Client: Which surface of the target does this antibody Fv cover?

Consultant: The target is a 4Fe-4S domain-containing protein from Eubacteriaceae. The Fv covers its N-terminal stretch and the helix that follows, rich in tyrosines and acidic residues, along with a nearby methionine and the C-terminal helix. All structures and binding outcomes here are computed, and none has been tested experimentally.

Client: The target sequence is: MEPIYPTDIYEYLPHSNCKRCGEDNCMAFADKLSKNQANLSSCAPLRLPEQEKNRKAVEALLND

The starting Fv is: VH: EVQLVESGGGLVQPGGSLRLSCAASGFTISSSNMHWVRQSPGKGLEWVARILMRASDPRYADSVKGRFTISADTSKNTAYLQMNSLRAEDTAIYYCSRYVYRGNYYYIYWGQGTLVTVSS VL: DIQMTQSPILLSASVGDRVTITCRASQDVFIYLAWYQQRTNGSPRLLIYSSDNLASGVPSRFSGSRSGTDFTLTISSLQPEDIADYYCQQVLRLPHTFGAGTKVEIK

Structure prediction before any mutation:
């Protein structure tokens, strides 16, 4: 099984670097997600209804 | 060892179609992402498409959206680029590539390329 | 899209010179930048991955560095076989954009 690629996750994140998830930037959050060291729900902007496709794509990457 | 071999290039008239293949060895494509990149004298190096099977989300450069389709056949460990409605500006050497993560770093493998010429 | 501004377009130097090629990204790409060499009639060859890691089989005279969004490829002592075009590519966000290239020649 191939590892989860943090840049693939990053593609679907908001890129705002708002730090609401507790990380310094969205790339740091993507890296932790790829290592199962963060929870996707911590990204508040990604929970917006208009972000559903992006959220589902990340869920698919993380759920294998 | 990772190897990527492109094939399927050739001469085609404008409006025609062509399917490129990227035979992969040394890894399984079913859980990885695969990319196509092209190089032309006029535009240099240009990213073209990516398949990401785990998310069911193929992506394309704006210049090829609606005309090109990236796909894969896991039983043959091969990625494809179906190119329809070809234009003169699609003339290029087409490469496939694969990114691999090793710890905190990534590495990029490229094939040797296959030439597509779109000319009357 | 992330723009990659590469300079210089043309670099003319003598054998043994230290040469430096720069790429600037229009927004942060973190470490996700690669450098390629392409000789006349050849395919692109990966030189540097993850901004400063030397690819397999690449001579140690090549090195990469990053300062924010500014990336540098250095050849510590230019050799005749280094006559080529050089490109950077960001691989953080789609489309994975390339610099316009730098032609290196011996004067």
């Amino acid at each position: 099984m191939e590892p989860i690629y943090p840049t693939d996750i990053y593609e679907y994140l908001p890129h705002s670097n708002c730090k609401r998830c507790g990380e310094d930037n969205c790339m740091a959050f993507a890296d932790k997600l790829s290592k199962n060291q963060a929870n996707l729900s911590s990204c508040a902007p990604l929970r917006l209804p208009e972000q559903e496709k992006n959220r589902k794509a990340v869920e698919a990457l993380l759920n294998d | 060892e990772v190897q990527l071999v492109e094939s399927g290039g050739g001469l085609v008239q404008p409006g025609g179609s062509l399917r490129l293949s990227c035979a992969a060895s040394g890894f399984t494509i079913s859980s990885s992402n695969m990319h196509w990149v092209r190089q032309s004298p006029g535009k240099g190096l240009e990213w073209v498409a990516r398949i990401l099977m785990r998310a069911s989300d193929p992506r394309y450069a704006d210049s090829v959206k609606g005309r090109f389709t990236i796909s894969a056949d896991t039983s043959k460990n091969t990625a494809y680029l179906q190119m329809n409605s070809l234009r003169a500006e699609d003339t290029a050497i087409y490469y496939c590539s694969r990114y691999v993560y090793r710890g905190n770093y990534y590495y990029i493998y490229w094939g040797q390329g296959t030439l597509v010429t779109v000319s009357s | 899209d992330i723009q990659m501004t590469q300079s210089p377009i043309l670099l003319s130097a003598s054998v043994g010179d230290r040469v430096t090629i720069t790429c600037r990204a229009s927004q942060d790409v973190f470490i996700y930048l690669a450098w390629y060499q392409q000789r006349t009639n050849g395919s692109p060859r990966l030189l540097i991955y993850s901004s400063d890691n030397l690819a397999s089989g690449v001579p140690s005279r090549f090195s990469g560095s990053r300062s924010g969004t500014d990336f540098t490829l250095t050849i510590s002592s230019l050799q005749p076989e280094d006559i080529a075009d050089y490109y950077c590519q960001q691989v953080l966000r789609l489309p994975h954009t390339f610099g316009a290239g730098t032609k290196v020649e011996i004067k």

Consultant: Numbering runs sequentially along each chain. Antibody residues carry a VH or VL label, and unlabelled residues are the target's.

Client: In CDR-L1, VL Phe30 rests against Tyr10, Asn25 and Met27. I only have budget for mutants that improve binding. Does VL Phe30→Leu qualify?

Consultant: It doesn't; predicted binding goes down, so the starting Fv remains the current lead. Leucine reaches only Met27, and probably lacks the breadth of a ring for covering this patch.

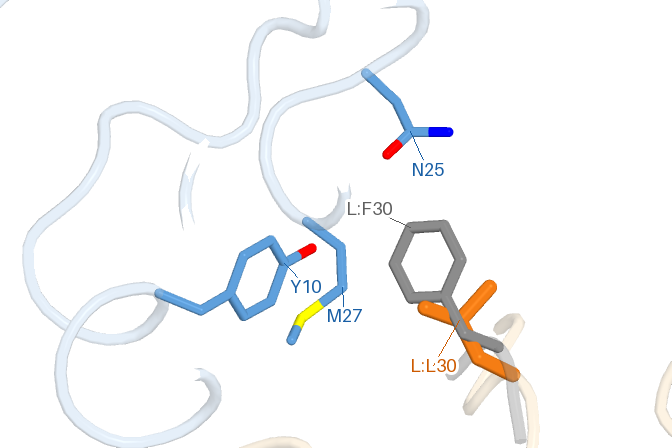
VL Phe30→Leu beside Tyr10, Asn25 and Met27, with the old side chain gray, the new one orange and target residues blue. Only one of the repeated predictions is pictured each time, with dashes for its possible hydrogen bonds; a bond that most other predictions lack is treated as absent in the text.

Client: VH Ser31, in CDR-H1, touches Glu2. Does VH Ser31→Asp leave binding intact?

Consultant: Yes, essentially untouched in the prediction, and the current lead stays. The aspartate loses the Glu2 contact and sits near the like charge of Asp64, which a flexible chain end may tolerate.

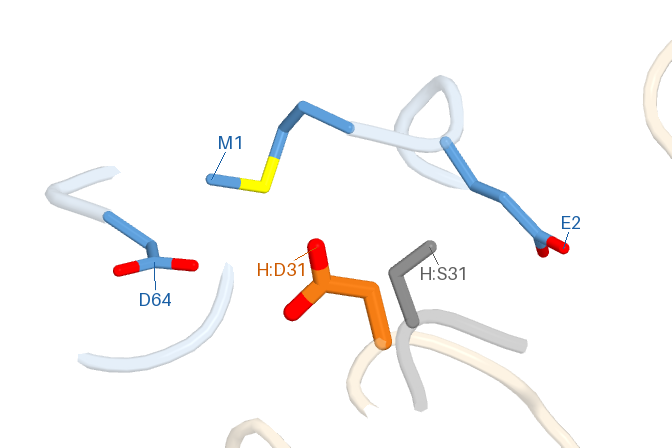
VH Ser31→Asp with Met1, Glu2 and Asp64.

Client: Next door, VH Ser32 only grazes Glu2. Should VH Ser32→Ala go into the affinity-maturation round?

Consultant: Optional; predicted binding seems unaffected, so I leave it out. Alanine grazes Glu2 too, while VH Ser31 loses its hold there. The hydroxyl apparently contributes little.

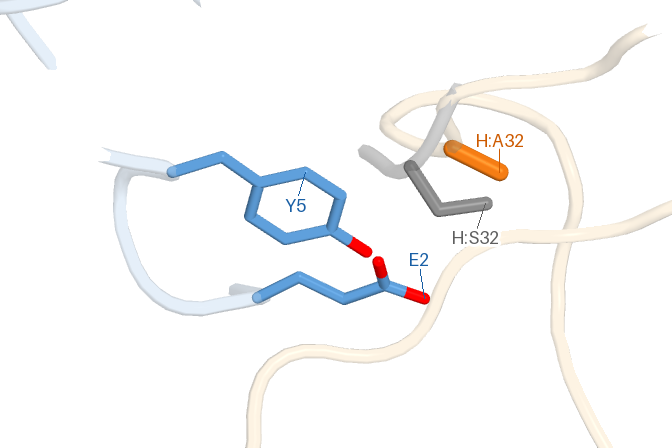
VH Ser32→Ala with Glu2 and Tyr5.

Client: VL Leu92, in CDR-L3, lies against Tyr10. Would VL Leu92→Ile disrupt binding?

Consultant: No, modelled binding looks undisturbed, and the current lead stands. Isoleucine keeps Tyr10 and adds Met27, while VH Asn104 loses a hydrogen bond to Lys35. Either hydrophobic shape seems to fit.

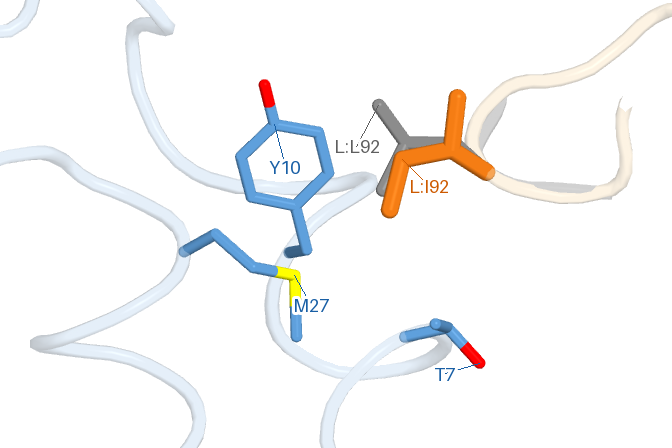
VL Leu92→Ile with Thr7, Tyr10 and Met27.

Client: Back to VH Ser32 and its faint touch on Glu2. Does VH Ser32→Arg earn a place in my budget?

Consultant: It doesn't; predicted binding is flat. Arginine forms salt bridges with Glu2 and Asp64 and hydrogen-bonds to the Pro3 backbone, but VH Arg54 loses its bond to the Leu61 backbone. That loss may cancel the gain, or ion pairs at the chain ends may be worth little.

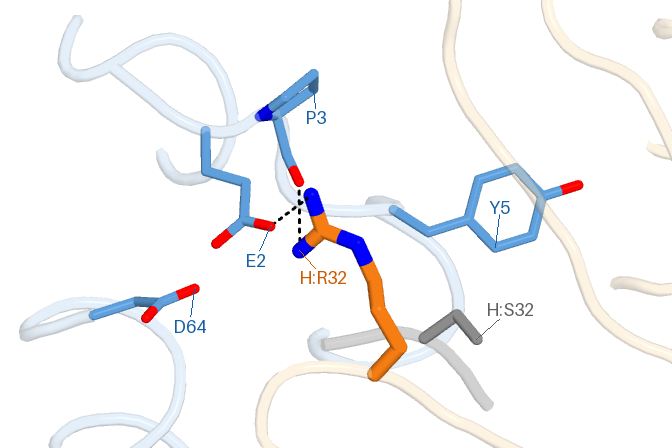
VH Ser32→Arg with Glu2, Pro3, Tyr5 and Asp64.

Client: At the base of CDR-H3, VH Arg98 makes a salt bridge with Glu2. Does VH Arg98→Met leave binding intact?

Consultant: Yes, and it improves predicted binding, making this mutant the current lead. Methionine has no lasting target contact. The VL Val91 backbone gains a hydrogen bond to Thr7, while VH Asn33 and the VH Tyr99 backbone let go of Tyr5, and VH Asn104 of Lys35. These contacts don't explain the gain; perhaps a neutral residue lets the loop settle differently.

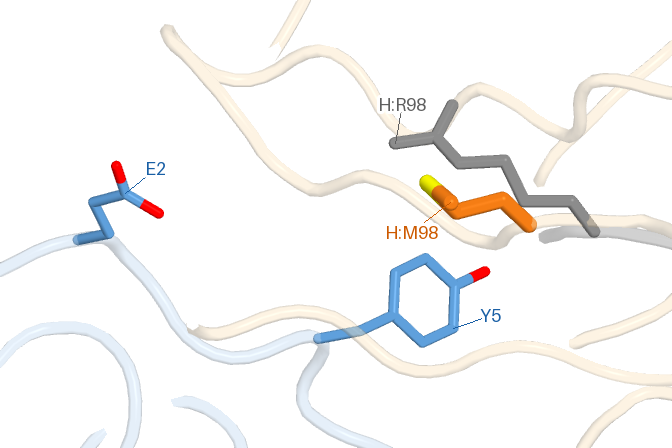
VH Arg98→Met with Glu2 and Tyr5.

Client: In that lead, VH Arg54 of CDR-H2 lies along Met1, Ile4 and Leu61. Should VH Arg54→Tyr go into the maturation round?

Consultant: No; it seems to undermine predicted binding. Tyrosine gives up those contacts and touches only Asp64. The long, flexible arginine probably follows this hydrophobic patch better than a rigid ring can.

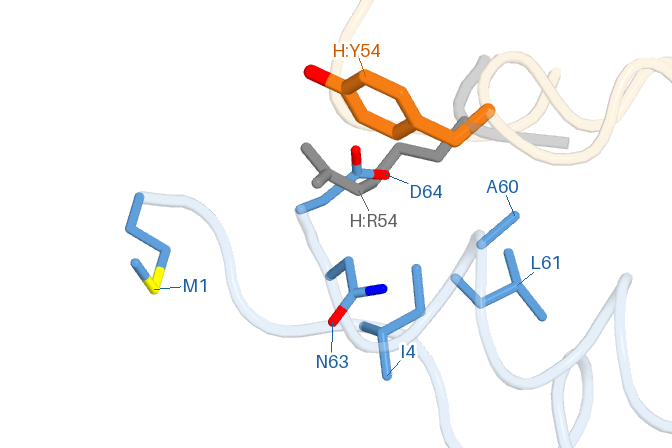
VH Arg54→Tyr with Met1, Ile4, Ala60, Leu61, Asn63 and Asp64.

Client: VH Asn33, in CDR-H1, hydrogen-bonds to Asp8. Would VH Asn33→Tyr disrupt binding?

Consultant: Yes, predicted binding is severely disrupted. The ring presses against Tyr5 and Asp8 without making that bond. CDR-H3 gains hydrogen bonds to Tyr5 and Thr7, and VL Val91 loses its own to Thr7. I infer that the bulk displaces an interface suited to a small polar residue here.

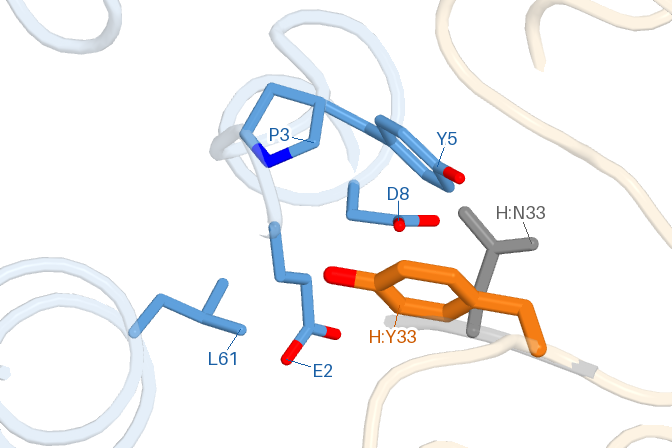
VH Asn33→Tyr with Glu2, Pro3, Tyr5, Asp8 and Leu61.

Client: VH Tyr99, in CDR-H3, leans on Tyr5. Does VH Tyr99→Ile qualify for funding?

Consultant: It doesn't; computed binding is level with the current lead. Isoleucine still meets Tyr5, although the bond from VL Val91 to Thr7 goes. An aromatic ring appears dispensable here.

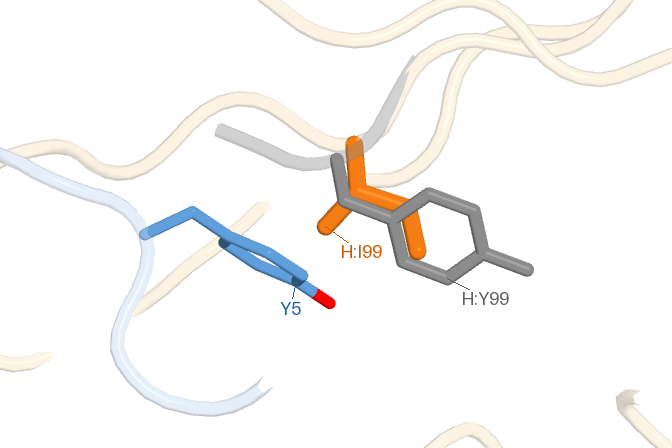
VH Tyr99→Ile with Tyr5.

Client: With the same tyrosine against Tyr5, does VH Tyr99→Val leave binding intact?

Consultant: No, it impairs predicted binding. Valine makes no consistent target contact, and is probably too short to reach Tyr5. A new salt bridge from VH Arg54 to Asp64 and a hydrogen bond from VH Tyr106 to Tyr5 don't compensate.

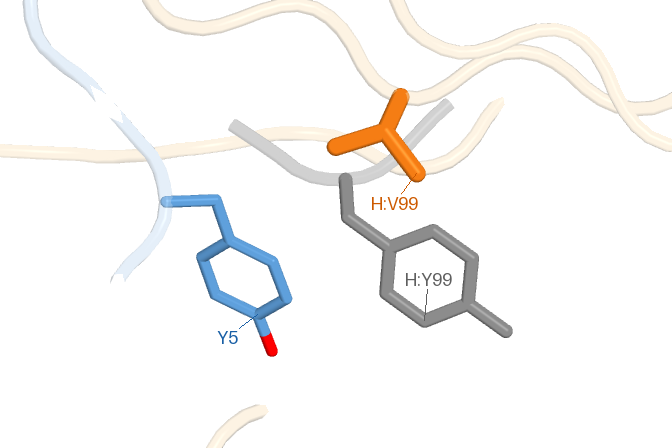
VH Tyr99→Val with Tyr5.

Client: VL Tyr32, in CDR-L1, sits against Thr7 and Met27. Should VL Tyr32→Phe go into the round?

Consultant: Yes; it seems to boost predicted binding, and it joins VH Met98 in the current lead. Phenylalanine keeps the same partners, so the contacts alone don't explain the gain. Possibly the hydroxyl pays a cost for shedding water without finding a hydrogen bond on the target.

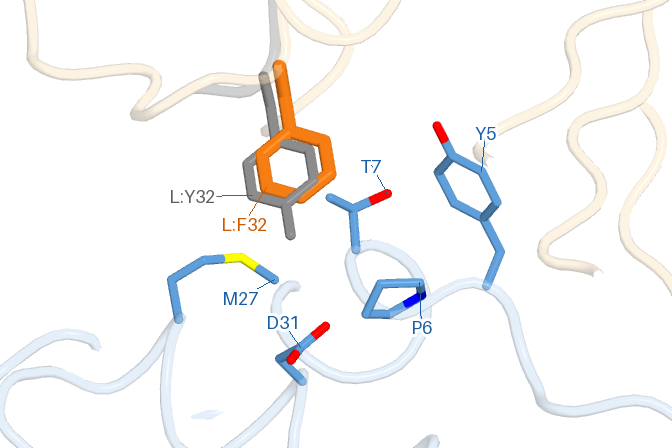
VL Tyr32→Phe with Tyr5, Pro6, Thr7, Met27 and Asp31.

Client: In CDR-H3, VH Tyr106 covers Tyr5 and Pro6 and hydrogen-bonds to Asp31. Would VH Tyr106→Phe disrupt binding?

Consultant: Yes, modelled binding falls sharply. Phenylalanine cannot bond to Asp31, and it trades Tyr5 and Pro6 for Thr7. The VH Tyr99 side chain also comes off Tyr5, despite new backbone bonds there. This hydroxyl has a partner, and likely anchors the ring and its loop.

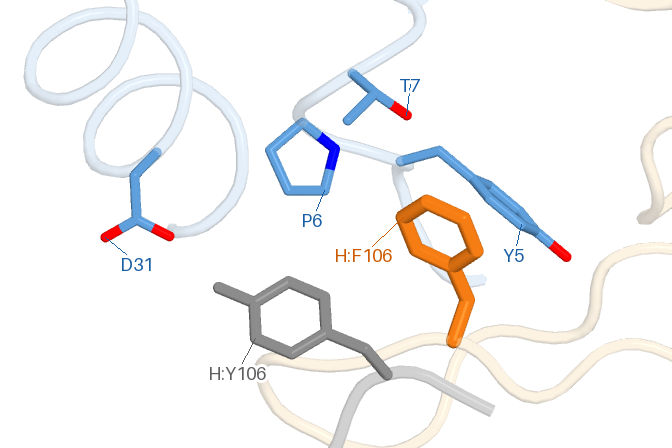
VH Tyr106→Phe with Tyr5, Pro6, Thr7 and Asp31.

Client: VH Tyr99 still rests on Tyr5 in the current lead. Does VH Tyr99→Leu make my budget?

Consultant: It doesn't; predicted binding goes down. Leucine only brushes Tyr5, and VH Tyr101 loses contact with Pro3. Since isoleucine is the same size and holds up in the earlier lead, shape probably matters too: the tolerated residues are those that stay against Tyr5.

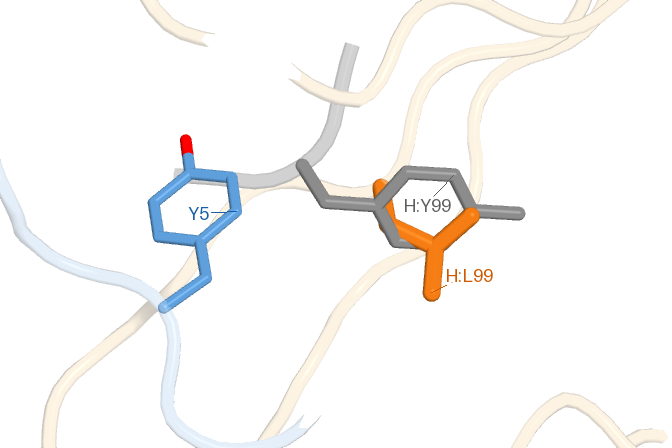
VH Tyr99→Leu with Tyr5.

Client: VL Val91, in CDR-L3, meets the target through a backbone hydrogen bond to Thr7. Does VL Val91→His leave binding intact?

Consultant: Yes, and predicted binding improves, so the current lead takes this change as well. Histidine lies against Tyr5 and hydrogen-bonds to it, in place of the Thr7 bond, and VL Phe32 now touches Tyr5 too. A polar ring plausibly suits tyrosine by offering both a flat face and a bonding partner.

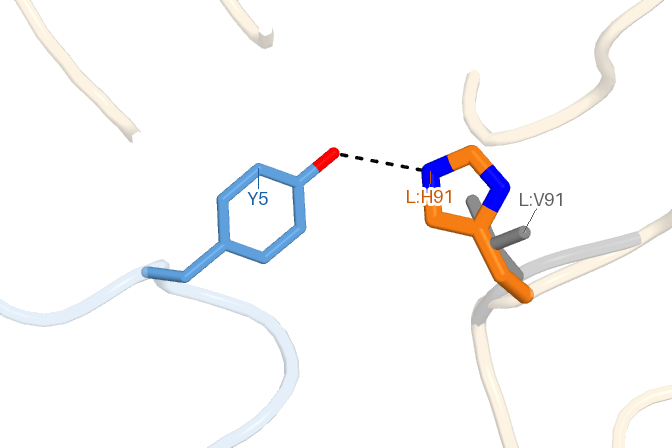
VL Val91→His with Tyr5.

Client: VH Val100, in CDR-H3, hardly reaches Tyr5. Should VH Val100→Leu go into the round?

Consultant: Optional; computed binding seems unaffected, and I keep valine. Leucine is just as marginal to Tyr5, so the extra carbon apparently finds nothing to fill.

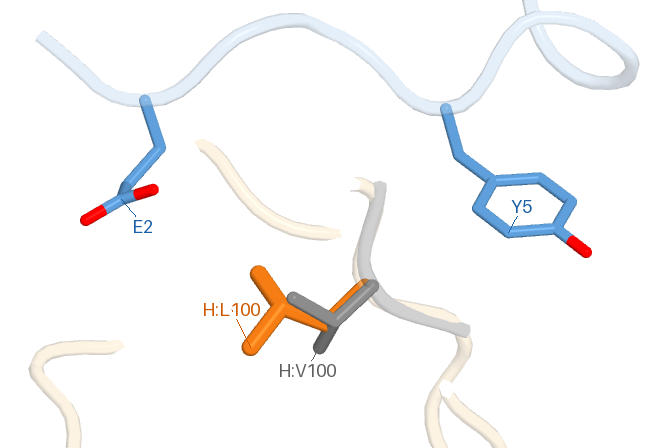
VH Val100→Leu with Glu2 and Tyr5.

Client: Further along that loop, VH Arg102 skims Glu2. Would VH Arg102→Ser disrupt binding?

Consultant: No, predicted binding looks undisturbed, and the current lead is unchanged. Serine also just skims Glu2, again suggesting that positive charge near this residue counts for little.

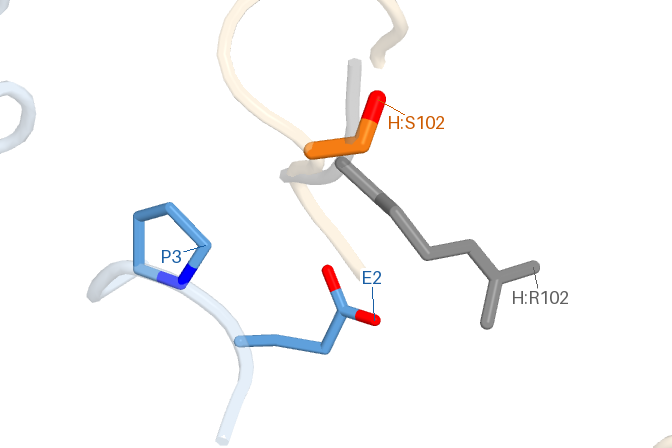
VH Arg102→Ser with Glu2 and Pro3.

Client: VL Leu94, in CDR-L3, lies against Glu11 and hydrogen-bonds to it through the backbone. Does VL Leu94→Lys qualify for the budget?

Consultant: It doesn't; predicted binding drops steeply. Lysine forms salt bridges with Asp8 and Glu11, and VH Arg50 turns from Tyr12 to Glu11. Meanwhile the backbone bond goes, as does the salt bridge from VL Arg93 to Glu11. With arginines already nearby, another positive charge probably upsets the existing network.

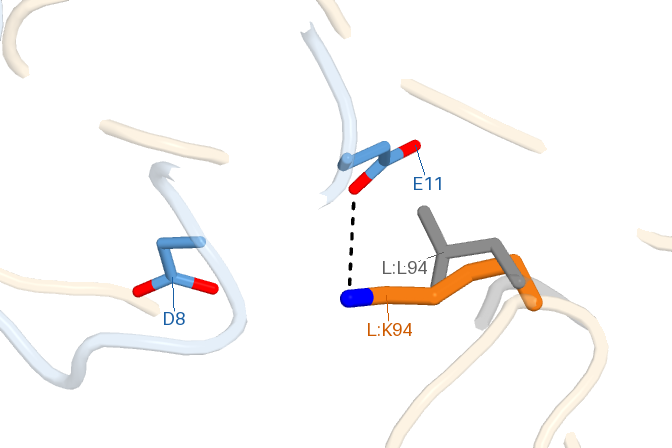
VL Leu94→Lys with Asp8 and Glu11.

Client: VH Ala55, in CDR-H2, touches Leu61. Does VH Ala55→Gln leave binding intact?

Consultant: No, it badly impairs predicted binding. Glutamine keeps Leu61 and hydrogen-bonds to Tyr12, but VH Arg50 loses its bond to Tyr12, and CDR-H1 shifts toward Tyr5. The longer side chain likely crowds a spot where alanine fits closely.

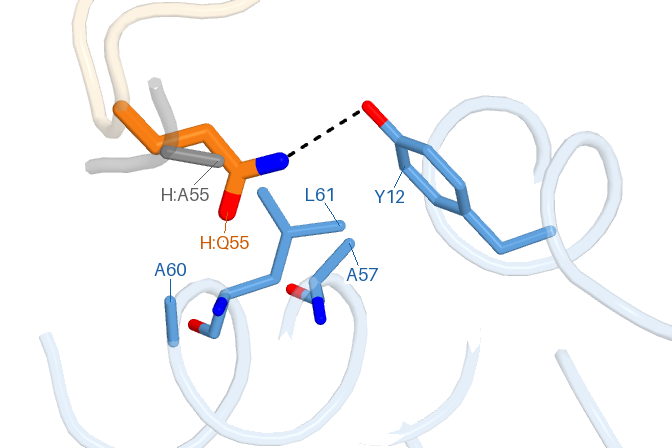
VH Ala55→Gln with Tyr12, Ala57, Ala60 and Leu61.

Client: Which design comes out best overall?

Consultant: The one combining VH Arg98→Met, VL Tyr32→Phe and VL Val91→His. Its predicted binding is far better than that of the starting Fv, and its interface is modelled with confidence.

Its sequence is: VH: EVQLVESGGGLVQPGGSLRLSCAASGFTISSSNMHWVRQSPGKGLEWVARILMRASDPRYADSVKGRFTISADTSKNTAYLQMNSLRAEDTAIYYCSMYVYRGNYYYIYWGQGTLVTVSS VL: DIQMTQSPILLSASVGDRVTITCRASQDVFIFLAWYQQRTNGSPRLLIYSSDNLASGVPSRFSGSRSGTDFTLTISSLQPEDIADYYCQQHLRLPHTFGAGTKVEIK

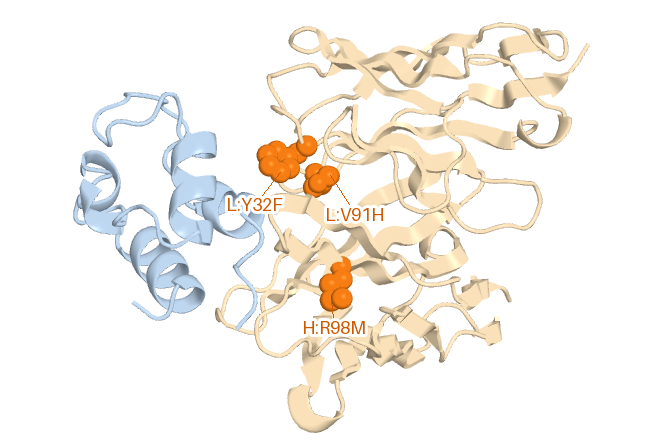
The final complex, with the target pale blue, the Fv pale orange and side chains that differ from the start as orange spheres.

Client: So what does this target want from a binder?

Consultant: The predictions favor rings around Tyr5: VH Tyr99, Tyr101 and Tyr106, with VL Phe32 and His91. Isoleucine can stand in at VH 99, but valine and leucine fall short. They favor a hydroxyl where it has a partner, as VH Tyr106 does in Asp31, and plain phenylalanine at VL 30 and 32 beside Met27. VL 92 accepts leucine or isoleucine against Tyr10.

Along the first helix, the favored design keeps small, polar VH Asn33 at Asp8. VH Arg59, VL Arg93 and the VL Leu94 backbone hold Glu11, while VH Arg50 and Asp57 bond to Tyr12. Leu61 takes VH Leu52, flexible VH Arg54 and compact VH Ala55. At the base of CDR-H3, neutral methionine is preferred to arginine.

The predictions argue against bulk at VH 33 or 55, a tyrosine at VH 54 and a lysine at VL 94. They also give little reason to chase salt bridges with Glu2 or Asp64: acidic as this surface is, added positive charge brings no predicted gain in these mutants.